# Stepwise mutation of a minibinder against a probable nicotinate-nucleotide adenylyltransferase

A loop tryptophan is the landmark of this site on a probable nicotinate-nucleotide adenylyltransferase, where it is joined by aliphatic residues, an arginine and a histidine. The binder is a 63-residue miniprotein. All structures and outcomes described here are computed predictions, and none has been measured.

Target sequence: MKASDAGTRDPGPGSREGQGDRQRAHSDQLAQASPASSSSGSQEQQHSHPDHVADPGSSGSRIPNPDSQLHLYYGGTFDPIHLGHLAIACAARDELGACVQLVPAADPPHRPAPGATAAQRAQMLQLALANSPGLQLDTRELQRAAQCDAPSYTVDTLRELRAELGPAAPIAWLLGADAFVGLHHWHRWEALFGLAHFVVAARPGTPLALADAPQLAAMVRGRWVARADELVSAPAGRLYLLHQPLRGESASAVRSRIATGAQWQRLVPPPVAAMIQREGLYRSVRPAT

Starting binder: MRVELRENERGIDFRVRAEYDPRDRSGEPVNVFGIIGKIVLPFDEPRAALEFIRHEIDWAARQ

Structure prediction before any mutation:
Amino acid sequence: MKASDAGTRDPGPGSREGQGDRQRAHSDQLAQASPASSSSGSQEQQHSHPDHVADPGSSGSRIPNPDSQLHLYYGGTFDPIHLGHLAIACAARDELGACVQLVPAADPPHRPAPGATAAQRAQMLQLALANSPGLQLDTRELQRAAQCDAPSYTVDTLRELRAELGPAAPIAWLLGADAFVGLHHWHRWEALFGLAHFVVAARPGTPLALADAPQLAAMVRGRWVARADELVSAPAGRLYLLHQPLRGESASAVRSRIATGAQWQRLVPPPVAAMIQREGLYRSVRPAT
Amino acid sequence: MRVELRENERGIDFRVRAEYDPRDRSGEPVNVFGIIGKIVLPFDEPRAALEFIRHEIDWAARQ
């Protein structure tokens, strides 16, 4: 899809949070480590219902001040979710002390979906997260796309979250370094820094080189913080480099291996593998014909 | 014009690069980069780059 293409309705930048798949070289295929949840999850901490219910028995308040807790979201296409995604999410949960909300992107309204539908991607996420304490599914982008025919942009999601959580709550958006280096192409990308922090999952073998992106470099100089607690002391505008183990999994490698008959099951959680096989997902990557 | 500090701490090589506009009399760099491996990040001034990099080296040494 590189070369010139007079595509009819491309989504703006920012709707391509799955751009990480494009930047992963086809030679990215490495050992997988199971992202086993290692600690009792904070599953009871996920009580964010639309109803504002105060428990009368909590005069000593078991709920921390909401403005002191990081609200961490991990956007992506997840086509499919794989063990590398889970490893990054677990590392962020553990390093930042926060639950991670995985936010699947909506299907693009103007391009054929080359992979699984949004509903299928959400179902695979539900299966992957079933036994993952502190990792949750947030389908807000899918719900918004179901109610509206417009492209779904990250700035819209962050505006919703800011409105829901208030001006003081620390909000962070987790993304891969490959998506981050193109952040200045996202729809209304400059506004993003007023809405959230960014947590960048960089890897030693992955270029996070901003010298060749002067607009982005100018925007982000002075925003890098070294300590995770600096993300909870402000509502938005800071950047943090996540320290995660080296992971070679990629969604494009999973899809390619399925289509070519190579071994792929070890790259995803077993219930996800079972669903992929049962529904025959990704078996056809032949170009358009 | 480019000036580069090169250091090695705990076996990890890093660089701090400052770029100057020779026509700018302020003496302030127009770009500062902290460089560790393939990571090249921008900062407001060299001290900020050094502080960030040293924290990253400390993190790596504890893992």

The tryptophan is target W224. Mutations always refer to the binder, and each step is compared with the current lead, initially the starting design.

## 1. I39Y

Binder I39, on strand 4, packs against target L208. In the computational screen, I39Y is predicted to weaken binding greatly. No reliable pose emerges, perhaps because a long, polar-tipped ring fits poorly in place of a compact aliphatic group. The mutation is dropped.

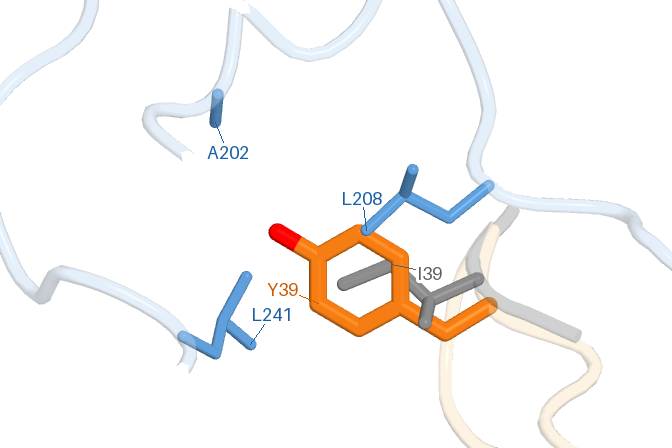
I39Y near target A202, L208 and L241, with the old side chain gray, the new one orange and target residues blue, as in all close-ups. These views use one predicted model apiece and draw its polar contacts as dashes; the text follows the consensus of the predictions, so the two can differ.

## 2. N31F/V40L/F52Y

Binder N31, on strand 3, grazes target R221. V40, on strand 4, forms backbone hydrogen bonds with target L208 and L210 and touches A209, while F52, on helix 1, rests on target W224, V225 and A226. The predicted effect on binding is strongly unfavorable. The variant lacks a dependable pose and is discarded. Losing a strand-favoring valine or burying a hydroxyl could be responsible, but neither is isolated.

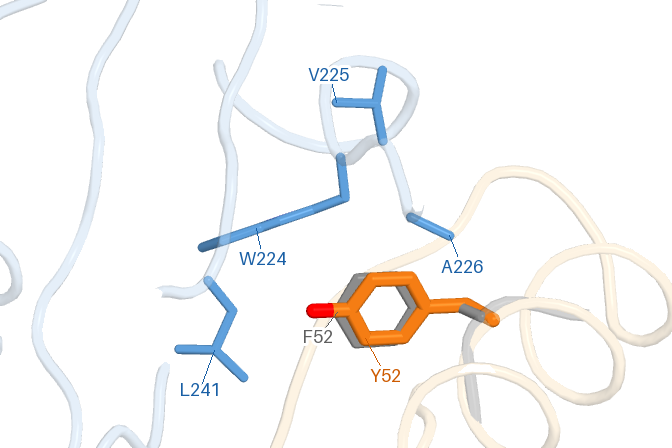
F52Y, overlaid on the earlier pose, with target W224, V225, A226 and L241.

## 3. V30D

Binder V30, on strand 3, hydrogen-bonds through its backbone to target R221. On a first pass, V30D looks roughly binding-neutral in the model. The pose shifts but the bond persists, plausibly because it needs no particular side chain. The current lead stays.

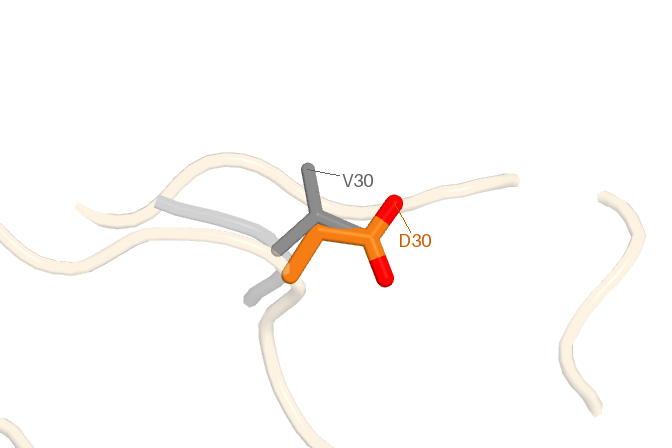
V30D, with no target residue close enough to draw.

## 4. I39L/L41V/D44P

On binder strand 4, I39 touches target L208, and L41 contacts target L208, L210 and W224. The binder's loop residue D44 lies against target R221. We expect this variant to bind far more weakly than the current lead. It cannot be placed with confidence and is set aside. Reshaped hydrophobic packing or a proline-constrained loop may contribute.

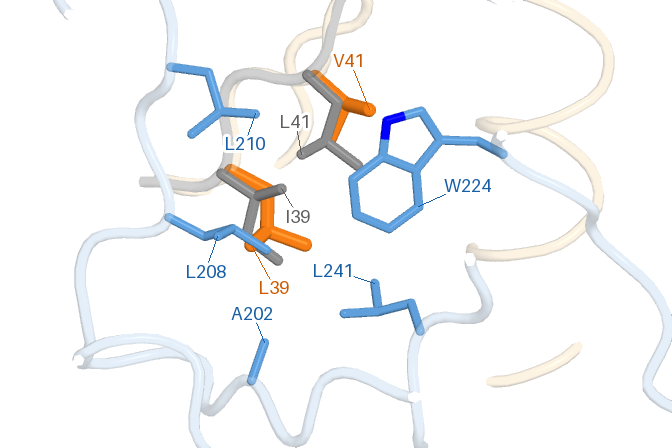
L41V and I39L, overlaid on the earlier pose, with target A202, L208, L210, W224 and L241.

## 5. K38D/I39T

Binder K38, in a loop, brushes target P207, L208 and A209, and its neighbor I39 packs on L208. The change seems to hurt predicted binding badly. No credible pose remains, so neither mutation is kept. Threonine preserves branching but sacrifices nonpolar surface, a possible cost that cannot be separated from the charge reversal.

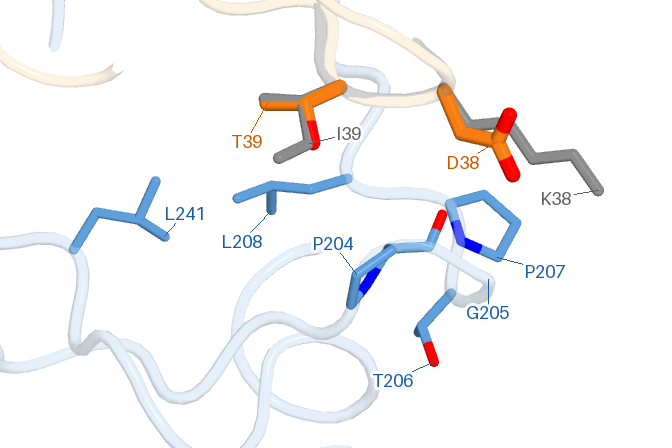
K38D and I39T, overlaid on the earlier pose, with target P204–L208 and L241.

## 6. V30G/I39L/V40L

Binder V30 bonds through its backbone to target R221, while I39 and V40 run along the target's L208–L210 stretch. Swapping in these mutations is predicted to leave a much weaker binder. Its placement is uncertain, and it is rejected. All three remove β-branched residues, which may destabilize the binder's strands.

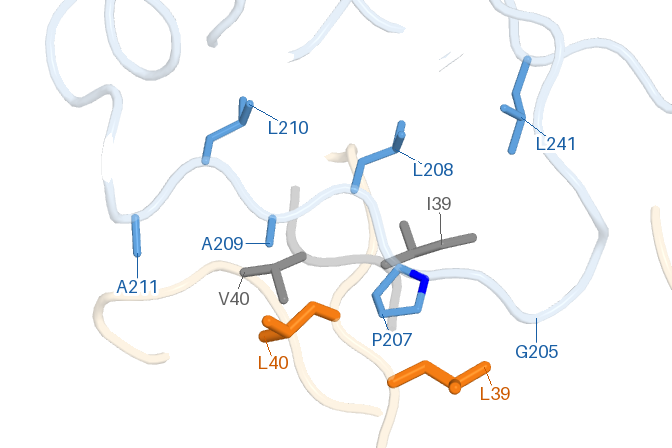
V40L and I39L with target G205, P207–A211 and L241.

## 7. V30E/P42M/F52Y

Binder P42, on strand 4, nestles among target L210, A217, V220 and R221. V30 supplies its backbone bond to R221, and F52 covers target W224–A226. The screen predicts a large loss of binding. No trustworthy pose is found, and the current lead stands. Methionine may overfill the proline's niche, although F52Y, shared with step 2, is also a suspect.

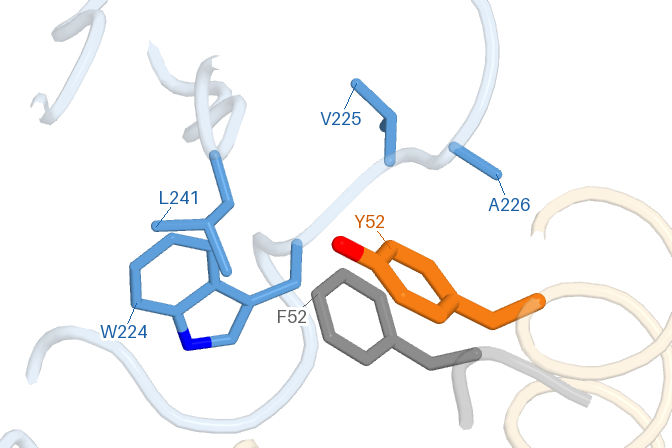
F52Y with target W224, V225, A226 and L241.

## 8. K38Y

The binder's loop lysine makes only glancing contact with target P207–A209. The computed effect of K38Y on binding is unfavorable. The pose shifts, and the tyrosine finds no stable partner. Binder V40 loses its backbone bond to target L210, L41 loses its packing there, and P42 leaves target R221. A ring here apparently disturbs the adjoining strand's fit, and lysine is retained.

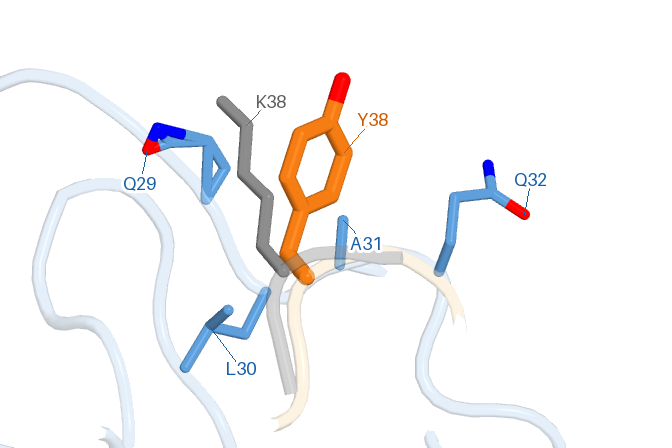
K38Y, with the old binder overlaid on the new pose, near target Q29, L30, A31 and Q32.

## 9. L41A

Binder L41 bridges target L208, L210 and W224. At first look, L41A appears to damage modelled binding severely. No convincing pose survives, probably because a methyl group cannot span this hydrophobic patch. Leucine stays.

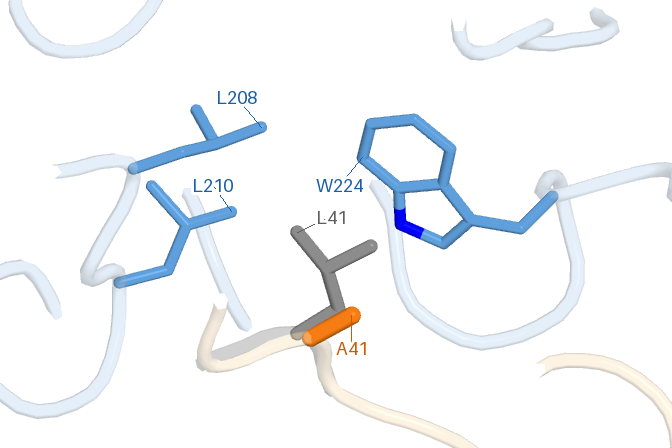
L41A, overlaid on the earlier pose, with target L208, L210 and W224.

## 10. L41R/W59R

Binder L41 occupies that same patch, and W59, on helix 1, lies against target E95 and H243. We expect binding far below the current lead's. The variant has no reliable pose and is abandoned. Burying a charge at position 41 is a likely cost, consistent with a need for nonpolar bulk, but W59R is not tested alone.

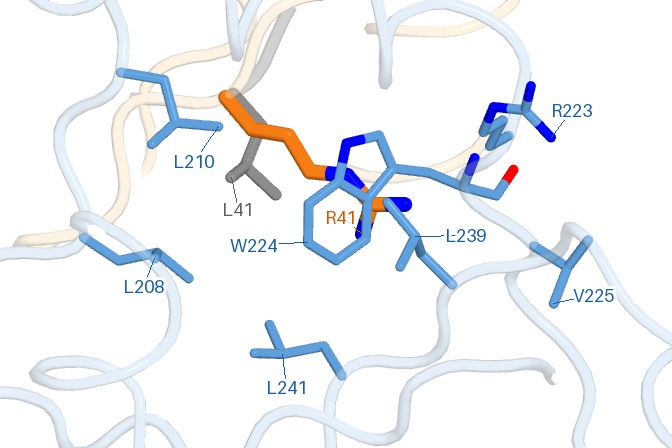
L41R, overlaid on the earlier pose, with target L208, L210, R223–V225, L239 and L241.

## 11. G34A/H55A

Binder G34, on strand 3, has no persistent target contact. H55, on helix 1, hydrogen-bonds to the backbone of target A226 and packs on A226 and R227. The change seems to help predicted binding, and the variant becomes the current lead.

Binder A34 remains out of contact, and A55 only skims target A226. As the pose shifts, binder I39 gains target L241, while the V30–R221 and V40–L208 hydrogen bonds and the F33–A211 contact disappear (binder residues first). Alanine might stiffen the strand or let the helix settle differently, but neither mutation can be credited alone.

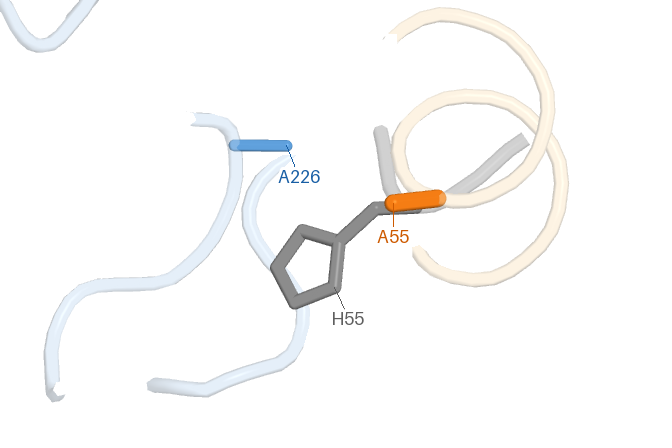
H55A, with the old binder overlaid on the new pose, beside target A226.

## 12. R2E/L5R/D44S

Binder R2 and L5, on strand 1, make no lasting target contact. In the current lead, D44 packs against target R221 and forms a salt bridge with it. Introducing these mutations is predicted to give a stronger binder, and all three are carried forward.

Binder E2 and R5 remain off the interface, while S44 forms a backbone-to-backbone hydrogen bond with target R221. The pose moves again: binder I12 and I36 pack on target P204, and K38 bonds to its backbone. Binder I39 releases target L241, and L41 releases L208. The added backbone pairing and proline packing may outweigh the lost salt bridge, though individual contributions are unresolved.

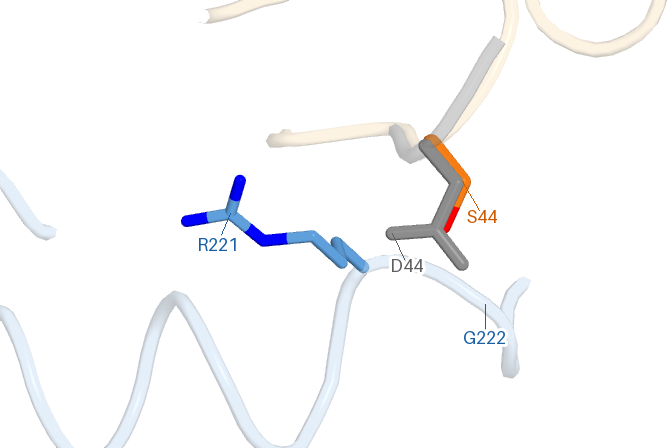
D44S with target R221 and G222.

## 13. S44W/F52N/E56Y

Binder S44 holds the backbone bond to target R221. On helix 1, F52 now contacts target W224–A226 and L241, and E56 hydrogen-bonds to target H243. In the screen, this combination is predicted to weaken binding sharply. It yields no dependable pose and is dropped. Lost aromatic packing, a crowded loop or removal of the histidine's partner could each matter.

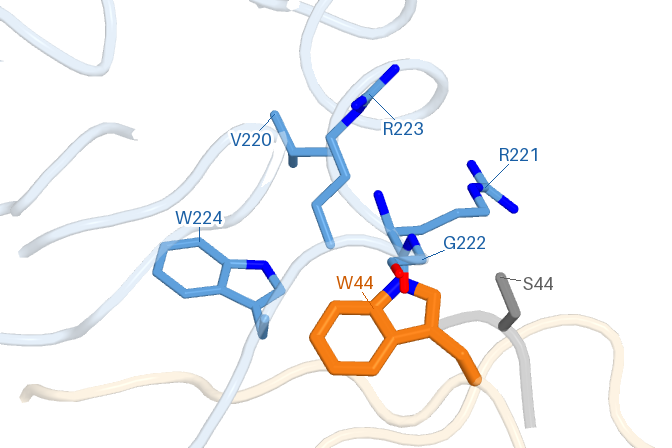
S44W, overlaid on the earlier pose, with target V220–W224.

## 14. K38L/I39E/W59Y

Binder K38 now pairs with the backbone of target P204 and L208 and packs on G205 and P207. I39 contacts target A202–P204 and L208, and W59 rests on target H243. The modelled effect on binding is highly unfavorable. The pose is unresolved, and the current lead is kept. A carboxylate in the largely nonpolar surroundings of position 39 is a plausible but unisolated cause.

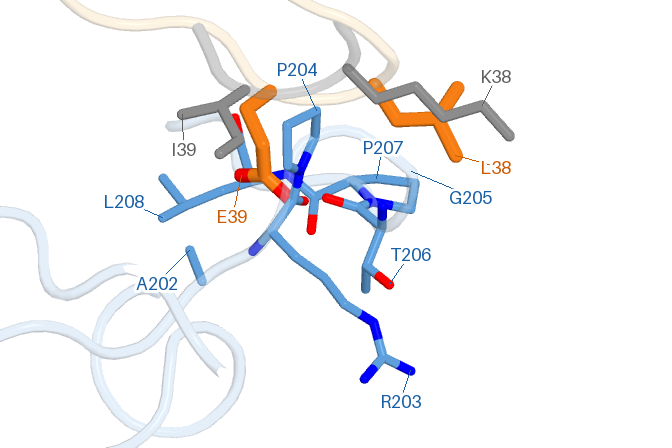
I39E and K38L, overlaid on the earlier pose, with target A202–L208.

## 15. E7W

Binder E7, on strand 1, has no sustained contact with the target. On a first reading, E7W seems to improve predicted binding, and it joins the current lead. The tryptophan makes no sustained contact either, so the interface does not explain the gain.

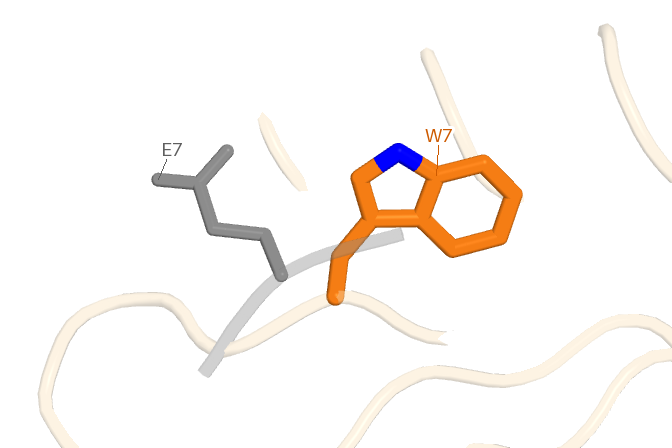
E7W, with no target residue near enough to draw.

## 16. G37M/I39L/F52W

Binder G37, in a loop, lightly touches target P204. I39 packs on target A202–P204 and L208, and F52 on target W224–A226 and L241. We expect much weaker binding than the current lead's. No credible pose is obtained, and the variant is rejected. The loop may need glycine's flexibility, or the hydrophobic contacts may resist reshaping.

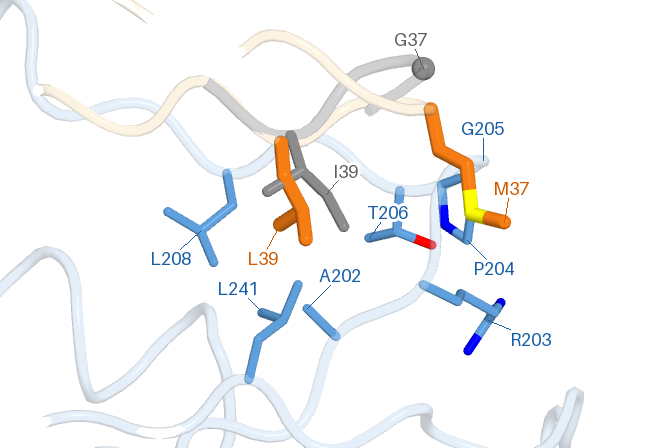
I39L and G37M, overlaid on the earlier pose, with target A202–T206, L208 and L241.

## What the predictions favor

The best design comes from step 15 and carries R2E/L5R/E7W/G34A/D44S/H55A. It is predicted to bind far better than the start, with a confidently modelled interface.

Final binder: MEVERRWNERGIDFRVRAEYDPRDRSGEPVNVFAIIGKIVLPFSEPRAALEFIRAEIDWAARQ

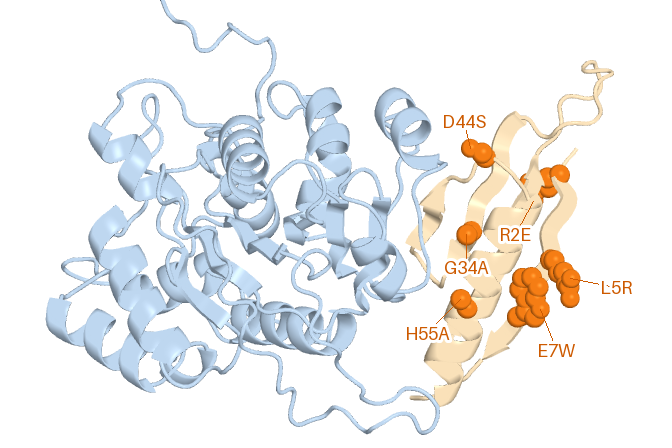
The whole final complex, with the target pale blue, the binder pale orange and side chains that differ from the start as orange spheres.

The predictions favor a binder strand laid along the target's P204–L210 loop, secured by backbone hydrogen bonds from binder K38 and V40, with another from S44 to target R221. Aliphatic I12, I36 and I39 gather around target P204, and compact P42 fits against target L210, A217 and V220. Hydrophobic L41 and aromatic F43 and F52 cover target W224. At target H243, binder E56 offers a polar partner and W59 a broad ring.

The clearest changes to avoid, each tested alone in the starting design, are tyrosine at binder position 38 or 39 and alanine at 41. Every variant altering I39, V40, L41, P42, F52 or W59 fares far worse, although most evidence comes from combined mutations. The predicted gains arise around this core, and the binder's H55 hydrogen bond and D44 salt bridge both appear dispensable.